# Minibinder design review: ribosomal protein S20

The target is 30S ribosomal protein S20 from the Parcubacteria group, or possibly one domain of it. Its binding site spans strands and loops where lysines and arginines lie alongside a few hydrophobic side chains. All structures and binding effects described here are computed, and none has been measured.

Target sequence: MAEKSSHKGAKTRGLSGSKTEVSIKGNRRLDASNSKVAREVERSSGEKSLAKAIRRLNTQANKKKELLVPTPNLDKAKEVAEKVTKGKILIQNLSRTQRRFVK

Starting minibinder, 75 residues: SSPYERELRSLVTPEAWEEFRRIRDLRRMAAAIRRWWRRNRNSSGPSARAAAGLDEWDLNMIIYTGEQYLDAAAA

Predicted structure:
């Protein structure tokens, strides 16, 4: 099924030279990355969905990590990220006007 | 002072810190940090070179630190 334009736009907006649907280990796809940053867009507030998105980011050991979520999900995403990873993740809403950070 | 104050102060130039320390509004803080970043990443002067290595991910880290500094100051 073709990717909706709004989802594709969220994957690449502000991420210069990015590629989408990046193959990663375990026959999975990362939403987007460029040479410096790996990005996932996760619209679900479900802990399993958020954890899976964060684990996909974690396959990218040599890149800065960014998770985009709807505004209401920012705090939940930070909570899940703190449980799932010890690495740094920038979490932003889809409009990239609000943010959380995990160290 | 809060850990966020110390962190923010270490991430920006002393001149920028003097500007940012007076700001009390989250939107104004984010806008000011973006203006500082844009000005310094596009400048040719010696003081701008440290900022020229900062990408947008780094910028959002600094903005987050500024937002947390404001939250801590309001508590």
């Amino acid at each position: 099924m073709a990717e909706k334009s709004s989802h594709k736009g969220a994957k690449t907006r502000g991420l210069s030279g990015s590629k989408t649907e990046v193959s990663i280990k375990g026959n999975r796809r990362l939403d987007a990355s460029n040479s410096k940053v790996a990005r996932e867009v996760e619209r679900s507030s479900g802990e399993k969905s958020l954890a899976k998105a964060i684990r996909r980011l974690n396959t990218q050991a040599n890149k800065k990590k960014e998770l985009l979520v709807p505004t209401p999900n920012l705090d939940k995403a930070k909570e899940v990220a703190e449980k799932v990873t010890k690495g740094k993740i920038l979490i932003q809403n889809l409009s990239r006007t609000q943010r959380r950070f995990v160290k | 002072s809060s850990p966020y104050e110390r962190e923010l102060r270490s991430l920006v130039t002393p001149e920028a810190w003097e500007e940012f320390r007076r700001i009390r509004d989250l939107r104004r803080m984010a806008a000011a940090i973006r203006r500082w970043w844009r000005r310094n990443r596009n400048s040719s002067g010696p003081s701008a070179r440290a900022a020229a290595g900062l990408d947008e991910w780094d910028l959002n880290m600094i903005i987050y630190t500024g937002e947390q500094y404001l939250d801590a100051a309001a508590a």

The binder meets the site mainly through helix 5, facing the target's nonpolar Val37, Leu90 and Phe101 and its basic Lys64, Arg96 and Arg99. Each mutant is built on the current lead, meaning the best design so far, and is compared with it.

## Helix 5 and the contacts around it

In the predictions, Glu7→Val/Ile63→Leu appears to compromise binding severely. Binder Glu7, in helix 1, forms a salt bridge with target Lys103, while Ile63, in helix 5, rests against target Arg99. Valine removes the charge and leucine shifts a branch point, but the mutant has no reliable bound structure to show which matters more.

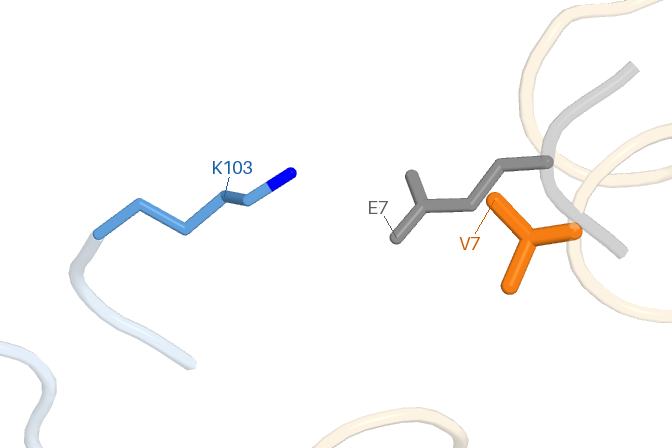
Glu7→Val near target Lys103, overlaid on the starting pose, with the old side chain gray, the new one orange and target residues blue. Throughout, dashed lines are the polar contacts of just the one model drawn; a bond that most other predictions lack is treated as absent in the text.

Once Met61→Tyr/Ile63→Trp is in place, the binder is predicted to hold the target far more loosely. In the current lead, Met61 touches target Phe101 and Ile63 touches target Arg99. Two bulky rings may crowd this face of the helix, although the modelled complex is too uncertain to confirm it.

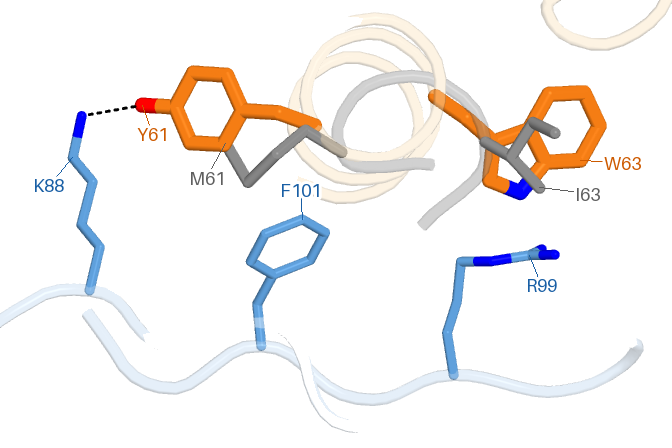
Met61→Tyr/Ile63→Trp with target Lys88, Arg99 and Phe101.

The Asp58→Glu/Met61→Glu mutant is expected to engage the target much less strongly than the current lead, and it finds no settled position. Binder Asp58 pairs with target Lys64, and glutamate retains the necessary charge. The likelier problem is position 61, where a carboxylate replaces a nonpolar contact with target Phe101.

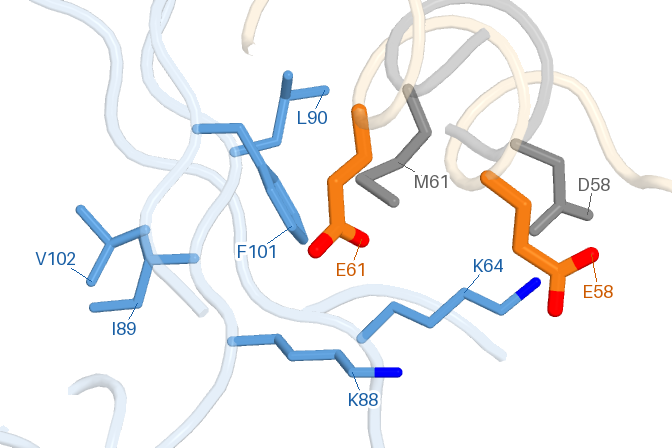
Asp58→Glu/Met61→Glu on the earlier pose, near target Lys64, Leu90 and Phe101.

Compared with the current lead, the binder carrying Trp57→Tyr/Ile63→Glu shows a large loss of computed affinity. Binder Trp57 lies against target Val37, Lys64, Leu90 and Phe101 and hydrogen-bonds to the backbone of Lys65. Tyrosine may be too small to span that surface, and Glu63 gives up a nonpolar side chain beside target Arg99. No dependable complex emerges to test either idea.

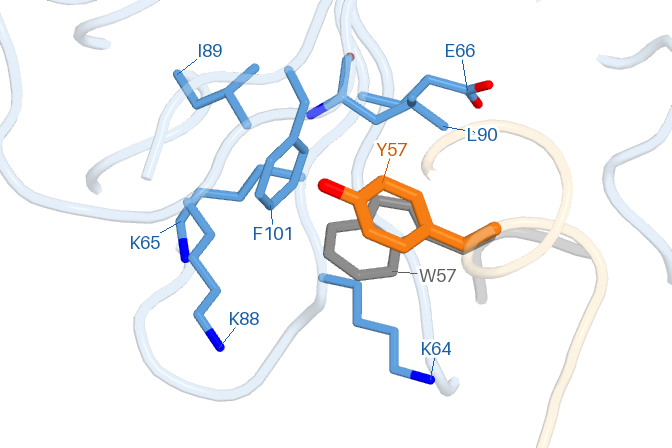
Trp57→Tyr on the earlier pose, near target Lys64, Lys65, Leu90 and Phe101.

Bearing Glu56→Lys/Ile63→Val, the binder is predicted to bind less strongly. Val63 still reaches target Arg99, but the salt bridge from binder Glu56 to target Arg96 disappears, and Lys56 finds no lasting partner. Binder Trp57 also loses touch with target Val37. Charge reversal beside an arginine is a plausible cause, though the smaller valine may contribute.

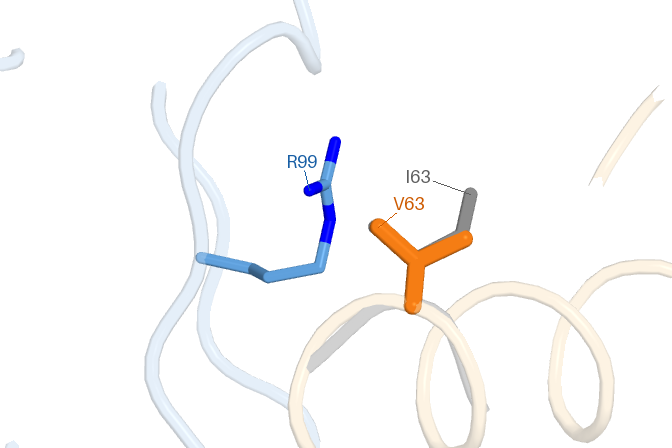
Ile63→Val beside target Arg99.

As modelled, Ile63→Tyr/Tyr64→Phe appears to weaken binding greatly, leaving the binder's placement uncertain. In the current lead, both residues lean on target Arg99, and Tyr64 also covers target Arg100 and Phe101. Phenylalanine keeps the ring but drops the hydroxyl, while tyrosine adds bulk at 63. Either could upset the fit.

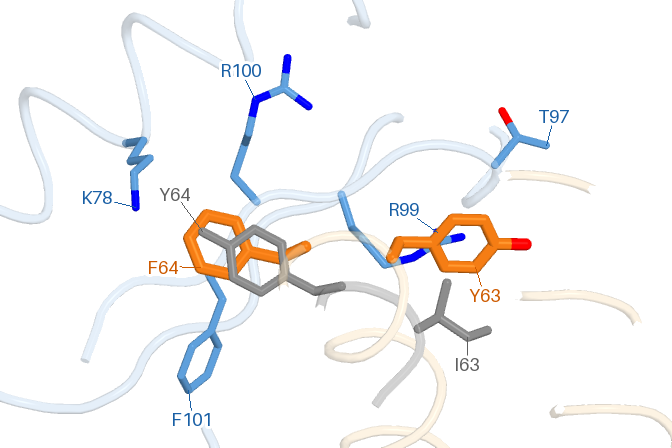
Ile63→Tyr/Tyr64→Phe on the earlier pose, near target Arg99, Arg100 and Phe101.

## The start of helix 5 and target Lys64

With Asp58→Ala/Met61→Arg introduced, the binder is expected to hold the target more loosely. Ala58 cannot pair with target Lys64, and binder Asp55 loses its bridge to that lysine too. Arg61 still touches target Phe101, but binder Trp57 gives up target Val37 and the Lys65 hydrogen bond while picking up Lys88. Binder Arg34 also comes close to the like-charged target Arg96. A more positive binder probably suits this basic surface poorly.

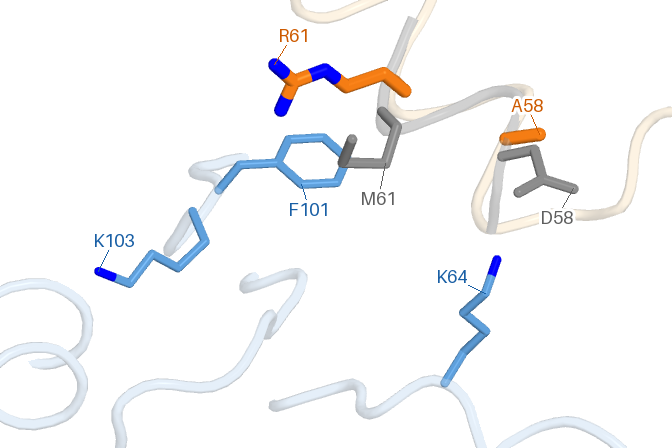
Asp58→Ala/Met61→Arg with target Lys64, Phe101 and Lys103.

The Trp57→Asp/Asp58→Trp mutant engages the target far less strongly than the current lead in the calculations, which yield no credible complex. Exchanging these neighbours preserves composition, but successive helical residues point about 100 degrees apart. The acid would presumably face target Val37 and Leu90, while the ring would replace a charged partner of target Lys64.

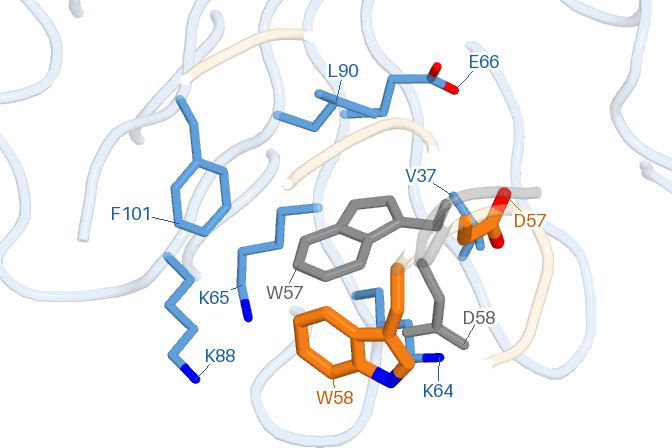
Trp57→Asp/Asp58→Trp on the earlier pose, near target Val37, Lys64 and Leu90.

Relative to the current lead, Trp57→Val/Asn60→Glu brings a steep drop in predicted affinity and no well-defined binding mode. Valine has neither the reach of tryptophan nor its side-chain hydrogen-bond donor. Binder Asn60 sits against target Leu90 and Gln92 and hydrogen-bonds to Arg99, so a longer, charged glutamate may also fit badly.

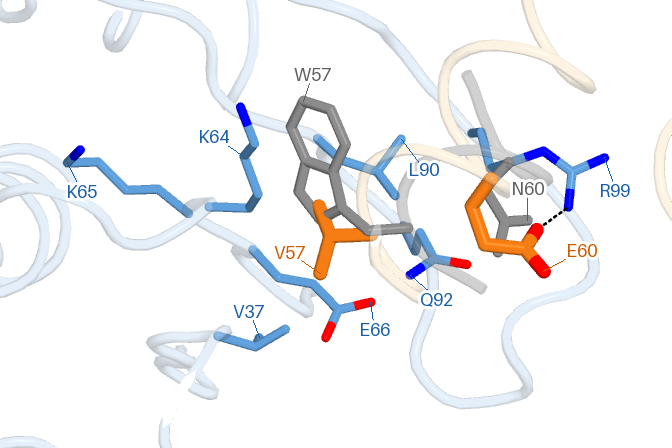
Trp57→Val/Asn60→Glu with target Val37, Leu90, Gln92 and Arg99.

Carrying Asp55→Ala/Asp58→Pro, the binder is computed to bind much less strongly. Both aspartates pair with target Lys64, Asp55 doing so from the loop before helix 5. The swaps remove both charges, and proline may distort the helix as well, though the mutant cannot be placed reliably enough to tell.

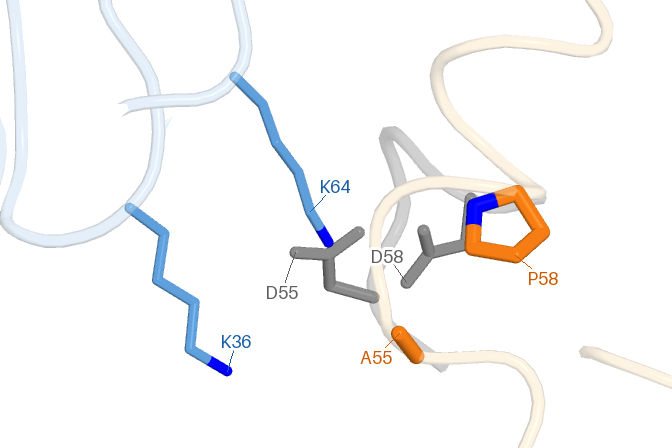
Asp55→Ala/Asp58→Pro on the earlier pose, near target Lys36 and Lys64.

In the predictions, Asp58→Glu/Thr65→Ile appears to boost binding. Glu58 keeps the salt bridge to target Lys64, and its longer chain also lies against that lysine. Binder position 65, further along helix 5, makes no persistent target contact with either side chain. The gain could reflect the added packing or an effect of isoleucine within the binder. Both swaps pass into the current lead.

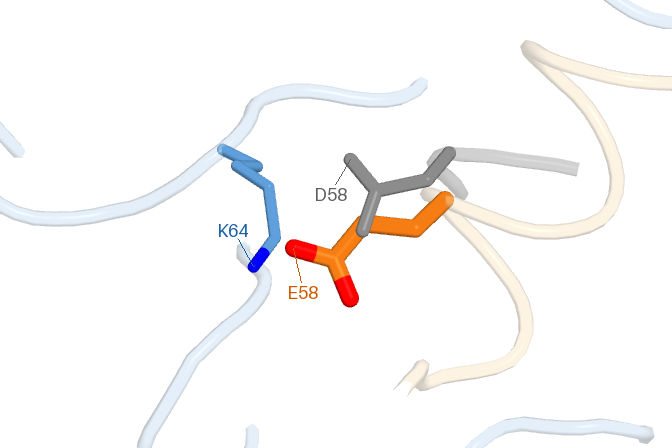
Asp58→Glu beside target Lys64.

Once Asp55→Gly/Glu56→Arg is added, the binder is predicted to grip the target far more loosely, with no clear bound arrangement. In the current lead, Asp55 touches target Lys36 and pairs with Lys64, while Glu56 touches target Gly14 and pairs with Arg96. Losing both acids and adding an arginine probably erodes the charge match, and glycine may loosen the loop.

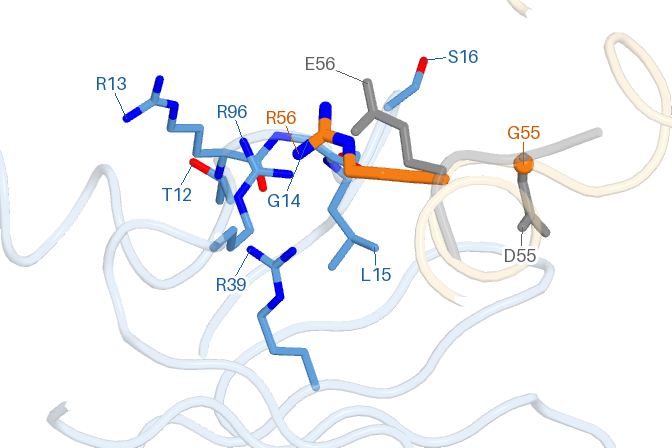
Asp55→Gly/Glu56→Arg on the earlier pose, near target Gly14, Arg39 and Arg96.

## Across the strands, from target Lys64 to Arg99

The Asp55→Gln/Glu67→Asp mutant is expected to engage the target much more weakly than the current lead. Neutral glutamine cannot replace the salt bridge to target Lys64. Binder Glu67, in helix 5, pairs with target Arg99, and the shorter aspartate may not reach it. Without a trustworthy structure, both explanations remain inferences.

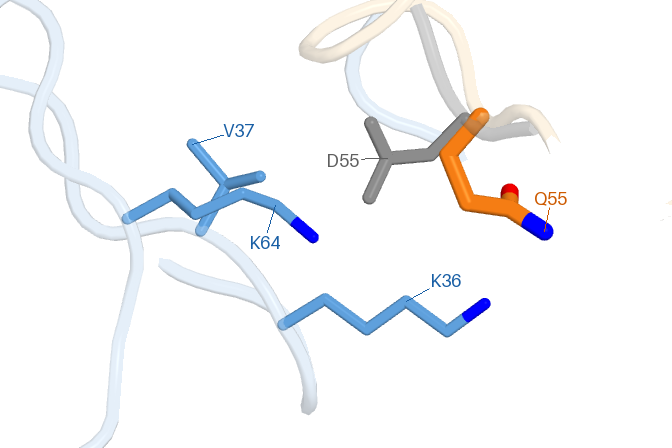
Asp55→Gln on the earlier pose, near target Lys36, Val37 and Lys64.

Against the current lead, the binder carrying Trp57→Met/Met61→Ile shows a large fall in modelled affinity and no consistent placement. Before the swaps, Trp57 covers target Val37, Lys64 and Leu90, and Met61 spans target Leu90 and Phe101. Both replacements are hydrophobic, which suggests that shape, or the tryptophan's hydrogen bond to target Lys65, matters in addition to nonpolar character.

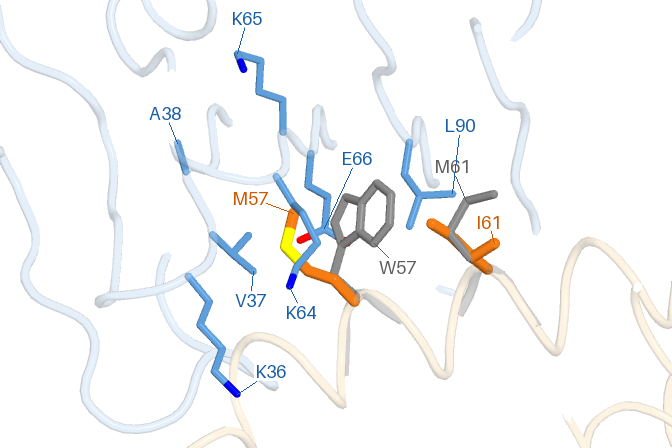
Trp57→Met/Met61→Ile on the earlier pose, near target Val37, Lys64, Lys65 and Leu90.

Bearing Thr13→Ser/Ala30→Asp, the binder is predicted to bind more strongly. Ala30, in helix 3, has no regular target partner, whereas Asp30 forms a salt bridge with target Arg99. Binder loop position 13 makes no lasting contact before or after. The new charge pair is the likelier explanation, although it is not tested alone. Both swaps are carried forward.

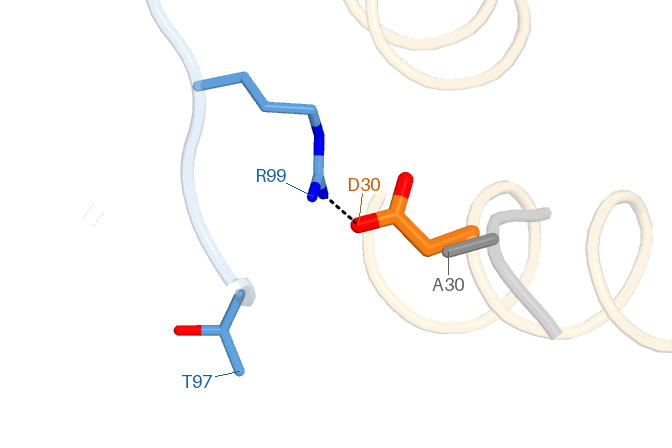
Ala30→Asp with target Thr97 and Arg99.

By calculation, Asp55→Trp/Asn60→Asp appears to impair binding severely, and no convincing complex forms. Tryptophan replaces a charged partner of target Lys64 with a bulky ring. Binder Asn60 now rests on target Gln92, and aspartate, though similar in size, would bring a charge that may be costly to bury there.

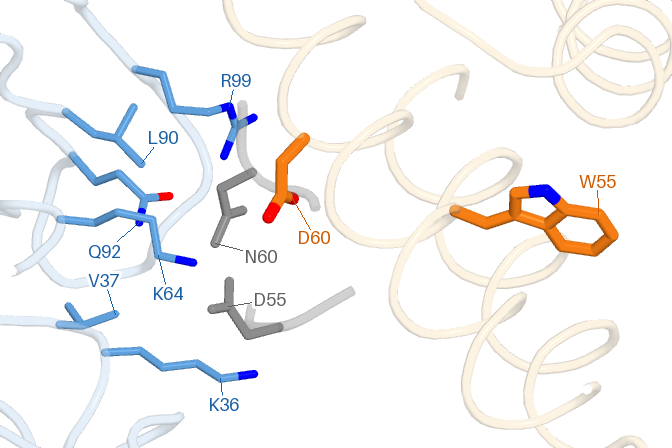
Asp55→Trp/Asn60→Asp on the earlier pose, near target Lys36, Lys64, Gln92 and Arg99.

With Glu58→Asp/Ala73→Leu in place, the binder is expected to hold the target more tightly. Position 58 returns to aspartate and still pairs with target Lys64. Position 73, near the end of helix 5, has no sustained target contact as alanine or leucine, so the contacts do not explain the gain. This mutant becomes the current lead.

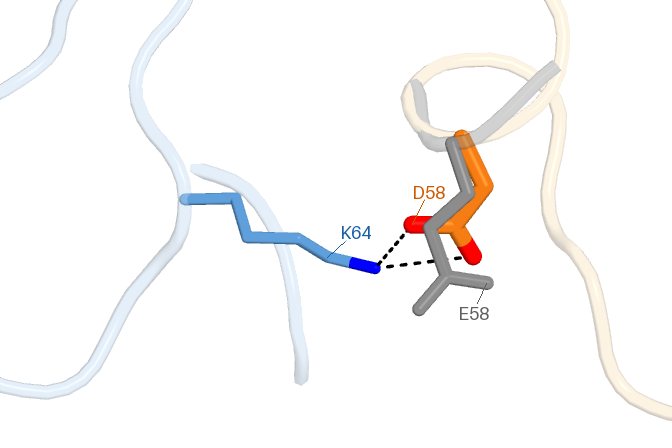
Glu58→Asp beside target Lys64.

The Trp57→Glu/Met61→Leu mutant is predicted to engage the target far less strongly than the current lead, and its bound geometry is unresolved. Glutamate removes the ring that covers target Val37, Lys64 and Leu90, along with its hydrogen bond to Lys65. Leucine may also fit target Leu90 and Phe101 less well than flexible methionine. Extra negative charge apparently does not compensate.

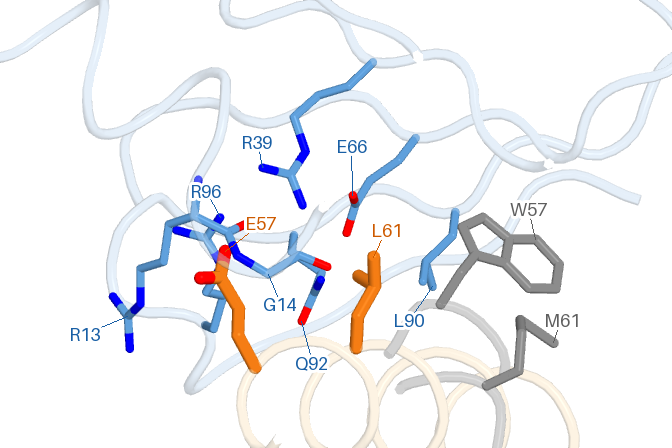
Trp57→Glu/Met61→Leu on the earlier pose, near target Glu66, Leu90 and Gln92.

## The interface as a whole

The best design overall is the mutant made by Glu58→Asp/Ala73→Leu. It differs from the start by Thr13→Ser/Ala30→Asp/Thr65→Ile/Ala73→Leu, has a confidently modelled interface, and is predicted to bind far better than the start.

Final sequence: SSPYERELRSLVSPEAWEEFRRIRDLRRMDAAIRRWWRRNRNSSGPSARAAAGLDEWDLNMIIYIGEQYLDALAA

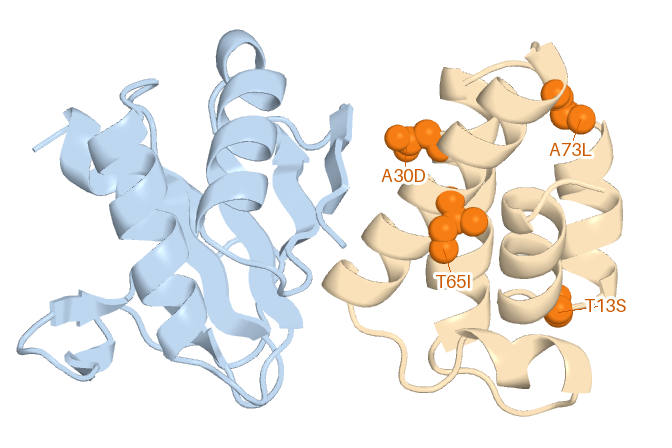
The final complex, with the target pale blue, the binder pale orange and side chains that differ from the start as orange spheres.

The predictions favor a hydrophobic centre on helix 5, flanked by acids. At that centre, binder Trp57 covers target Val37, Lys64 and Leu90 and hydrogen-bonds to the Lys65 backbone, while flexible Met61 lies over target Leu90 and Phe101. Neutral Asn60 meets target Gln92, aliphatic Ile63 rests on target Arg99, and aromatic Tyr64 spans target Arg99, Arg100 and Phe101.

Around the centre, the favored binder offers Asp55 and an acid at 58 to target Lys64, and Asp30 and Glu67 to target Arg99. Both aspartate and glutamate at 58 occur in improved mutants. Binder Glu56 also seems worth keeping: its bridge to target Arg96 is absent from the final model, but both mutants with a basic residue there fare worse. Binder Ser13, Ile65 and Leu73 accompany predicted gains without steady target contacts, so their roles are unclear.

The predictions disfavor replacing Trp57 or Met61, putting large rings at 63, removing the acids that face target Lys64, and adding positive charge to the binding face. Because every mutant pairs two swaps, these recurring patterns deserve more weight than any conclusion about a single swap.